An isoleucine on a strand of the target, a PspA-associated domain-containing protein from Actinomycetes, lies between an acidic loop and a helix, and both of the binder's contact helices rest against it. The binder is a 74-residue minibinder that meets this site with helices 1 and 3. All structures and binding effects here are computed rather than measured, so they may be mistaken.

Target sequence: MIIRIMGEGQWDVPDSALSELNTIDGHVEHAVAGGVQAELTEALTRLAATVREHGRQVPDDEIIDSDLIVPDVNATVEEVSVLLADSNSGEGLIPG

Starting binder, the initial lead: QSKREVYRRFFIELLADMLEQYGVPVSEEEIEQVVDRVLSILYKKANGNPSYPWLQTNMIKAATEFIKERKAQQ

Predicted structure:
Amino acid sequence: MIIRIMGEGQWDVPDSALSELNTIDGHVEHAVAGGVQAELTEALTRLAATVREHGRQVPDDEIIDSDLIVPDVNATVEEVSVLLADSNSGEGLIPG
Amino acid sequence: QSKREVYRRFFIELLADMLEQYGVPVSEEEIEQVVDRVLSILYKKANGNPSYPWLQTNMIKAATEFIKERKAQQ
């Protein structure tokens, strides 16, 4: 799965990491539902850190489509709420 | 601060980020024009009610194609 981190680039993340990413995505959903910006910032920071830890960075000269985008860690509750509201069945930012 | 306006800002950031990554110089004004054009097309295809996962997929594809086209002109 190719995941883009806004401002940083793209990582090729193995399927073995998806379980951990989905757990953190649940924290993103919780922070948005509660309206707590500090929790959202923490969850997005952890999401990006987990992508960097498990992924292999795609070289900058390869033009490939991302499957998923991690928002800037400073994205607001309002902005992320809009992105999540259209995700079917409360799947959050990470499908699955 | 409509839902479409939130998407517009997010996709402007996305296209700008991709352009910087791939070394394709495009003015802020043209970035906005490209995003507005693509969003207009995608909203029309979705009868005014696109889902975010579908929008994200199609915006990424459109941004990638735009970048490939511009690099081919370099």

## Mutant 1: I60->R

Binder I60, on helix 3, rests against target D65, S66 and I69. I60->R renders the binder neither more nor less potent in predicted binding, so I60 stays. The arginine forms a salt bridge with D65 and a hydrogen bond to the S66 backbone while still touching I69. The cost of desolvating and ordering it may cancel those gains.

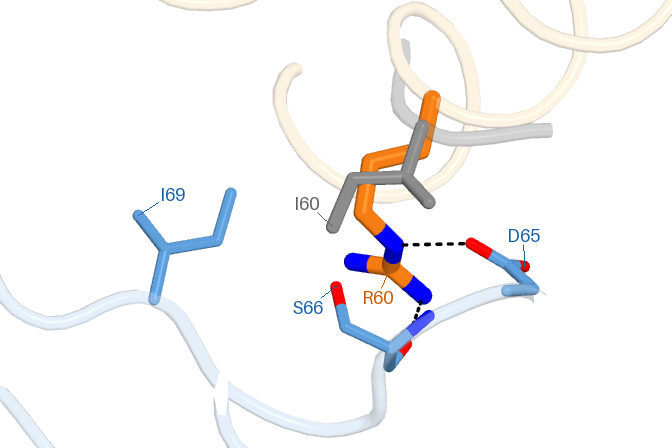
I60->R beside target D65, S66 and I69, with the old side chain gray, the new one orange and target residues blue. Each close-up shows one of several predicted models, with close polar atoms joined by dashes; the description keeps to bonds found in a majority of the models.

## Mutant 2: T64->Y

One turn along, binder T64 hydrogen-bonds to target D65. The T64->Y change seems to hurt modelled binding and is dropped. Tyrosine spreads over target I63, I64 and D65 but gives up that bond, suggesting that a small polar partner suits this aspartate better.

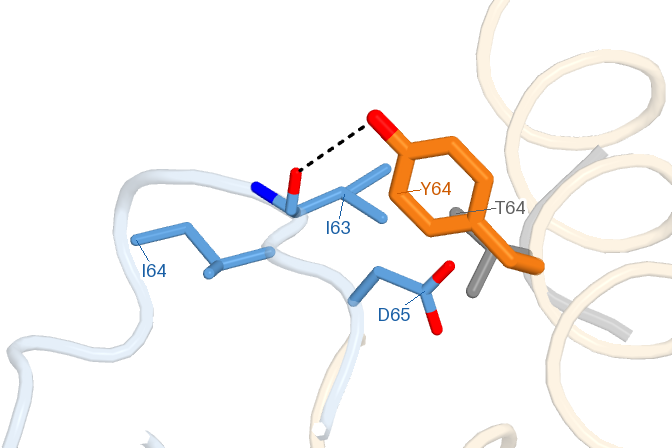
T64->Y with target I63, I64 and D65.

## Mutant 3: Y22->L

Binder Y22, on helix 1, hydrogen-bonds to target Q10 and the E62 backbone, and lies against D60, E62 and I63. Predicted engagement by the Y22->L variant wanes, so tyrosine stays. Leucine touches target D61 and I63 but can make neither hydrogen bond, a likely reason for the loss.

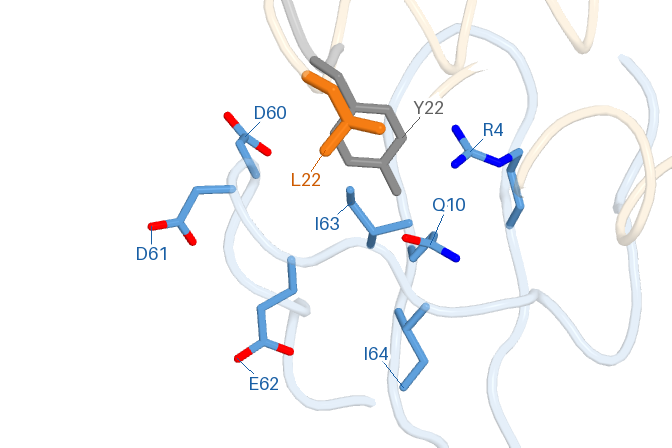
Y22->L with target R4, Q10 and D60 through I64.

## Mutant 4: Y7->N

On helix 1, binder Y7 covers target V82 and L83 and hydrogen-bonds to D86. Y7->N leaves expected potency about level with the current lead and is not kept. Asparagine only grazes V82 and L83, so the ring appears dispensable in this design.

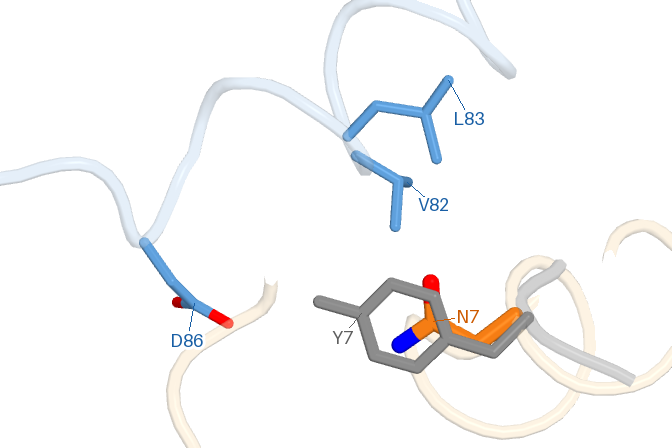
Y7->N with target V82, L83 and D86.

## Mutant 5: K3->N

Early in helix 1, binder K3 touches target V82 and forms a salt bridge with D86. The K3->N change seems to do nothing to predicted binding, and lysine remains. Asparagine keeps only the V82 contact. The bridge may be worth little, as is common where water competes for the charges.

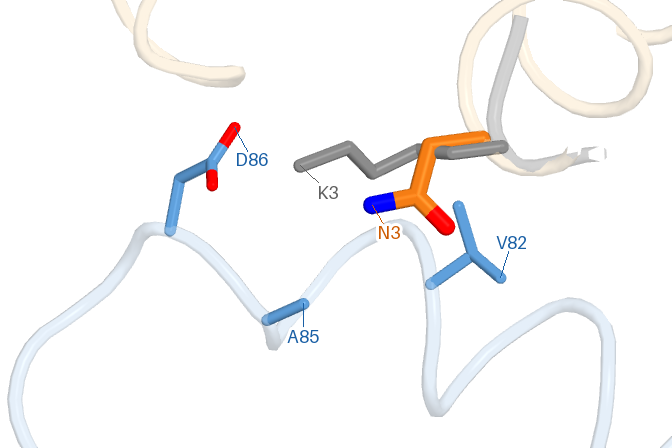
K3->N with target V82, A85 and D86.

## Mutant 6: I60->V

This replacement trims a carbon from binder I60, which meets target D65, S66 and I69. Modelled engagement by the I60->V variant intensifies, making it the current lead. Valine keeps D65 and S66 but leaves I69, while binder Q56 gains a hydrogen bond to the target D67 backbone. Helix 3 may now sit more comfortably against the loop.

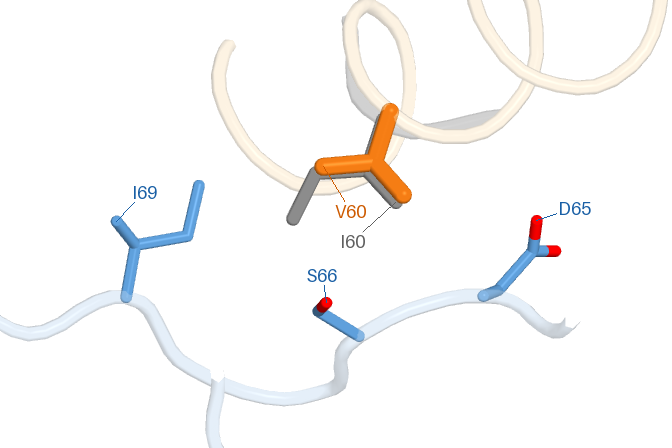
I60->V with target D65, S66 and I69.

## Mutant 7: Q56->V

Besides bonding to that backbone, binder Q56 on helix 3 touches target I69. Q56->V makes the binder no more or less potent in the prediction and is set aside. Valine retains I69 but loses the bond, perhaps offsetting this by being cheaper to desolvate.

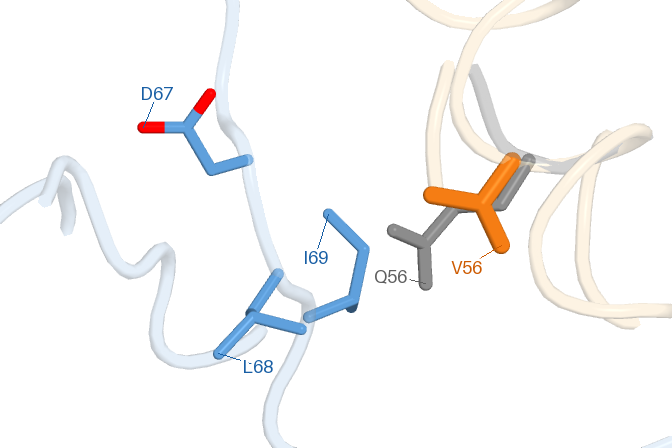
Q56->V with target D67, L68 and I69.

## Mutant 8: Y22->F

Here the hydroxyl comes off binder Y22, the residue bonded to target Q10 and the E62 backbone. The Y22->F change appears to hurt computed binding and is discarded. Phenylalanine lies against target D61, E62 and I63 without either bond. Together with the leucine result, this suggests that hydrophobic contact alone is insufficient here.

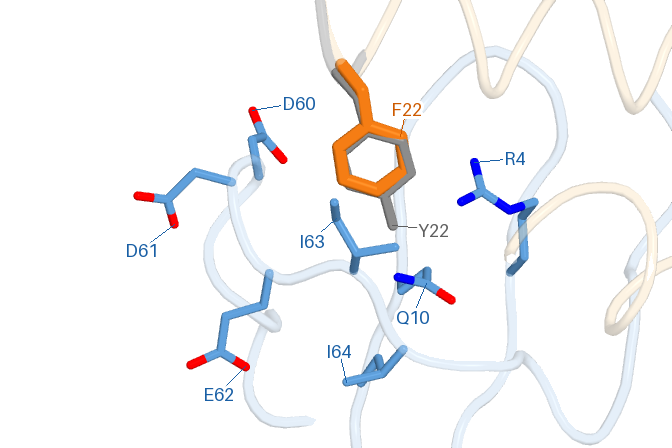
Y22->F with target R4, Q10 and D60 through I64.

## Mutant 9: L14->W

Midway along helix 1, binder L14 sits on target M6 and I69. Engagement by the L14->W variant is predicted to wane, so leucine stays. Tryptophan touches the same pair, and binder M18 and Y22 even gain contacts with target R4. The contacts don't explain the loss, though the double ring may be too bulky.

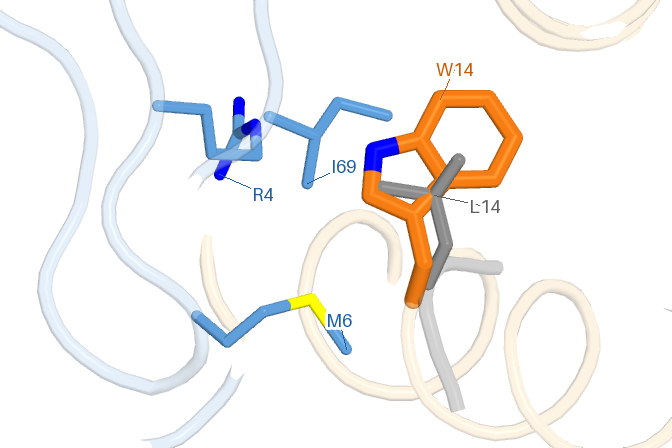
L14->W with target R4, M6 and I69.

## Mutant 10: V60->L

The current lead's V60 contacts target D65 and S66. V60->L leaves predicted potency about the same, and valine is retained. Leucine reaches target S66 and I69, while the binder loses its Q56 hydrogen bond and D17 salt bridge but gains contacts along helix 1. Since leucine is as large as isoleucine, size alone cannot explain valine's earlier advantage.

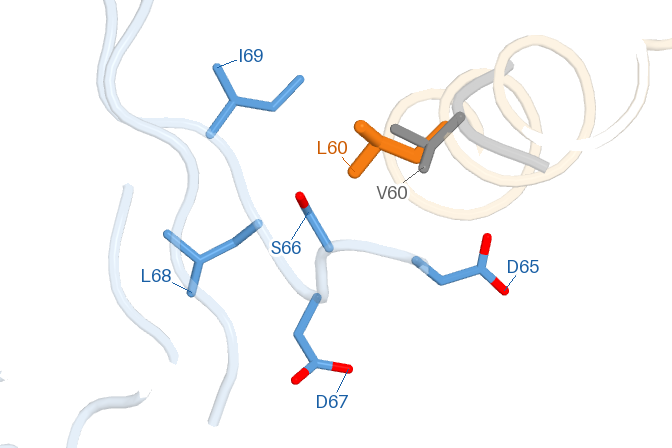
V60->L with target D65 through I69.

## Mutant 11: N58->Q

Binder N58, on helix 3, has no lasting contact with the target. The N58->Q change seems to do nothing for modelled binding and is left out. Glutamine finds no partner either, so its extra length probably goes unused.

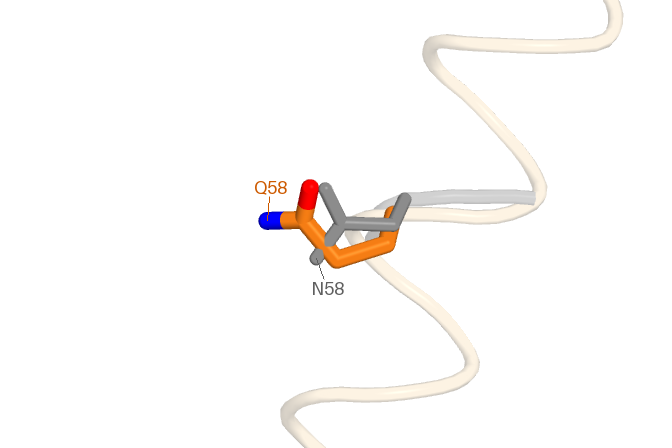
N58->Q, with no target residue near enough to draw.

## Mutant 12: V6->L

Binder V6, on helix 1, leans on E79 and V82 of the target helix. Computed engagement by the V6->L variant intensifies, and it becomes the current lead. Leucine meets target E78 and V82, while binder Y7 leaves target L83 and hydrogen-bonds to the V82 backbone. The longer side chain plausibly fills the space between the helices better, since even glutamate offers a nonpolar stem.

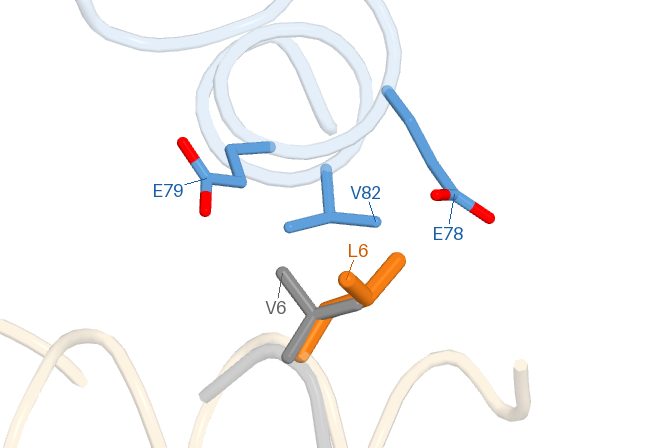
V6->L with target E78, E79 and V82.

## Mutant 13: Q56->R

In the current lead, Q56 bonds to the target D67 backbone and touches L68 and I69. Q56->R is predicted to render the binder more potent and is carried forward. Arginine makes the same contacts, so they don't account for the gain. Its positive charge may suit the nearby acidic loop, something neither glutamine nor valine offers.

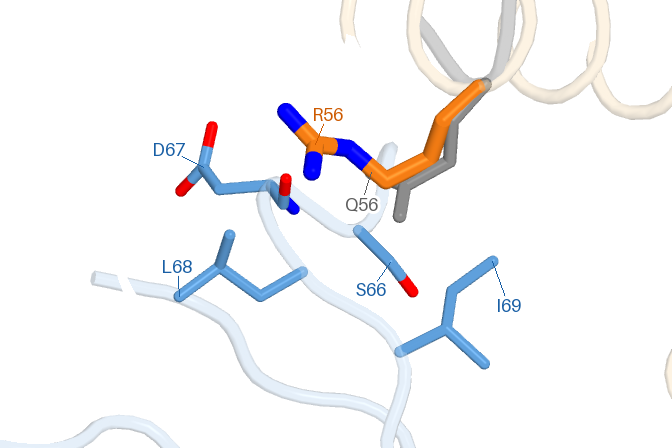
Q56->R with target S66 through I69.

## Mutant 14: E29->K

Binder E29 sits on helix 2 without a regular target partner. The E29->K change appears to make no difference to expected binding and is not adopted. Lysine also lacks a partner, although binder R56 now rests on target D67. Added positive charge presumably needs to be near the site to matter.

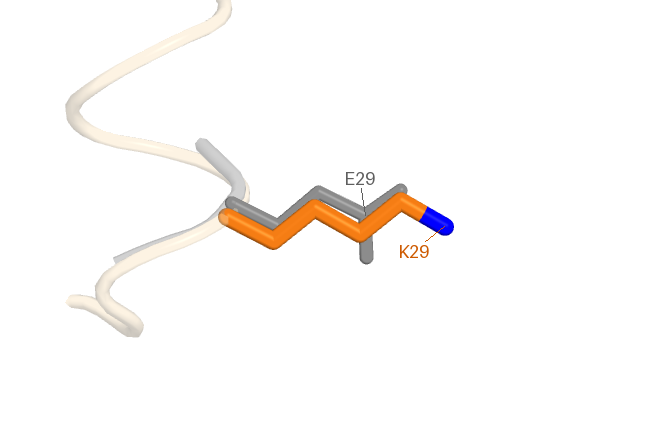
E29->K, with no target residue in drawing range.

## Mutant 15: A63->G

Binder A63, on helix 3, makes no sustained target contact. Predicted engagement by the A63->G variant persists unchanged, and alanine stays. Glycine makes none either. It often destabilizes helices, but no such penalty is evident here.

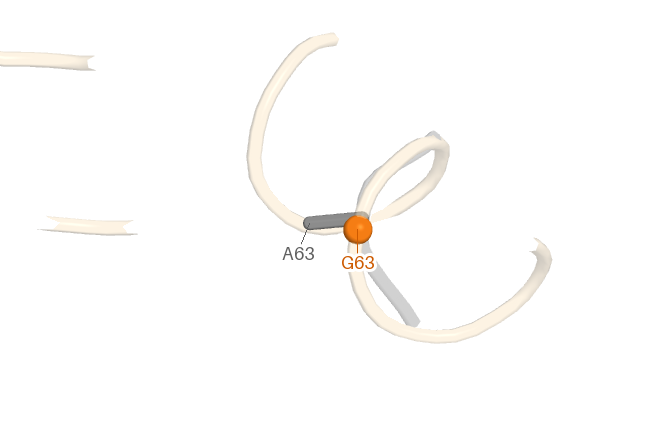
A63->G, with no target residue close enough to show.

## Mutant 16: Y7->F

Binder Y7 now touches target V82 and bonds to its backbone. Y7->F renders the binder neither stronger nor weaker in modelled binding, so tyrosine remains. Phenylalanine keeps the contact without the bond, implying, as asparagine does, that this hydroxyl contributes little.

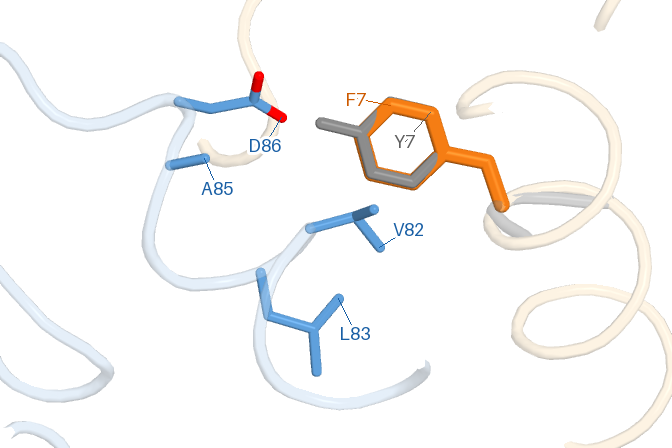
Y7->F with target V82, L83, A85 and D86.

## Mutant 17: S51->G

Binder S51, in the loop before helix 3, just brushes target D86. The S51->G change seems neutral for predicted binding and is passed over. Glycine is equally peripheral, so the serine side chain probably adds little.

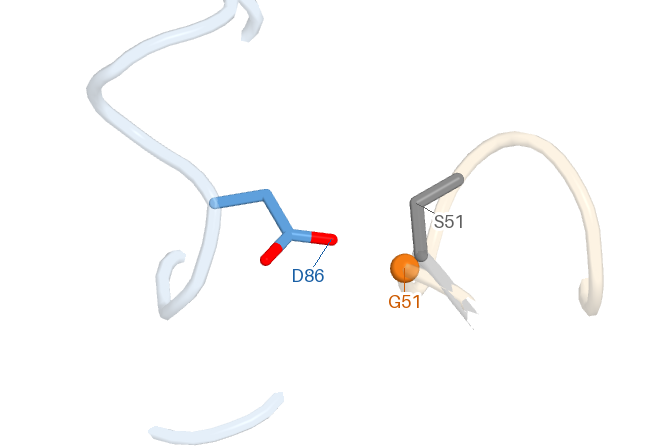
S51->G with target D86.

## Mutant 18: L14->F

This mutant puts a single ring at binder L14, over target M6 and I69. Computed engagement by the L14->F variant holds steady, and the current lead keeps leucine. Phenylalanine retains both contacts and adds target R4, while binder Y22 loses its bond to target Q10. Those effects may cancel, with room here for phenylalanine but perhaps not tryptophan.

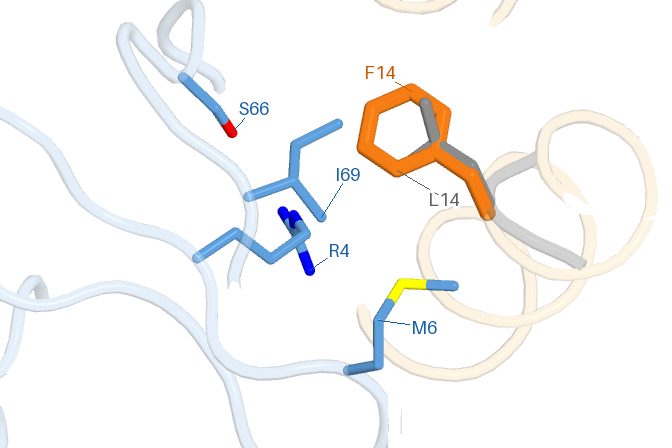
L14->F with target R4, M6, S66 and I69.

## Mutant 19: S51->H

This replacement enlarges binder S51, at the fringe of target D86. S51->H leaves expected potency where it is and is not kept. Histidine also only skims D86, which likely explains why size matters so little here.

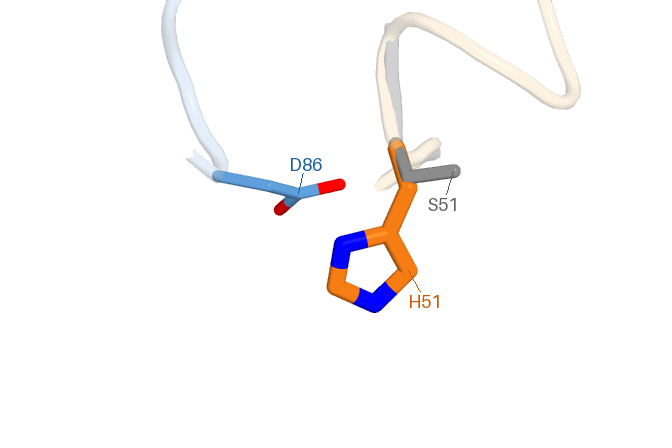
S51->H with target D86.

The best design overall is mutant 13, which carries V6->L, Q56->R and I60->V. It is predicted to bind far better than the start, with a confidently modelled interface.

Final binder: QSKRELYRRFFIELLADMLEQYGVPVSEEEIEQVVDRVLSILYKKANGNPSYPWLRTNMVKAATEFIKERKAQQ

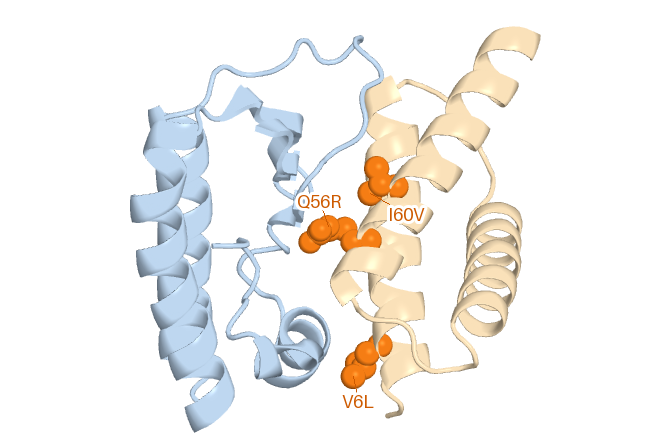
The final complex, with the target pale blue, the binder pale orange and side chains that differ from the start as orange spheres.

For this target, the predictions favor a hydrophobic center with polar anchors around it. On helix 1, binder F10 and L14 cover the patch around target I69 and M6, with leucine or phenylalanine acceptable at 14. Leucine is preferred over valine at 6, against target E78, E79 and V82. Position 22 favors tyrosine, apparently for its hydrogen bonds. Binder D17 pairs with target R4, though neither D17 nor F10 is tested by replacement.

Along helix 3, facing the acidic loop, the predictions favor arginine at 56, valine or the comparable leucine at 60, and a hydrogen-bonding threonine at 64. They argue against losing the hydroxyl at 22, tryptophan at 14 and tyrosine at 64. Binder positions 3, 7, 29, 51, 58 and 63 tolerate the replacements tried, without any predicted gain.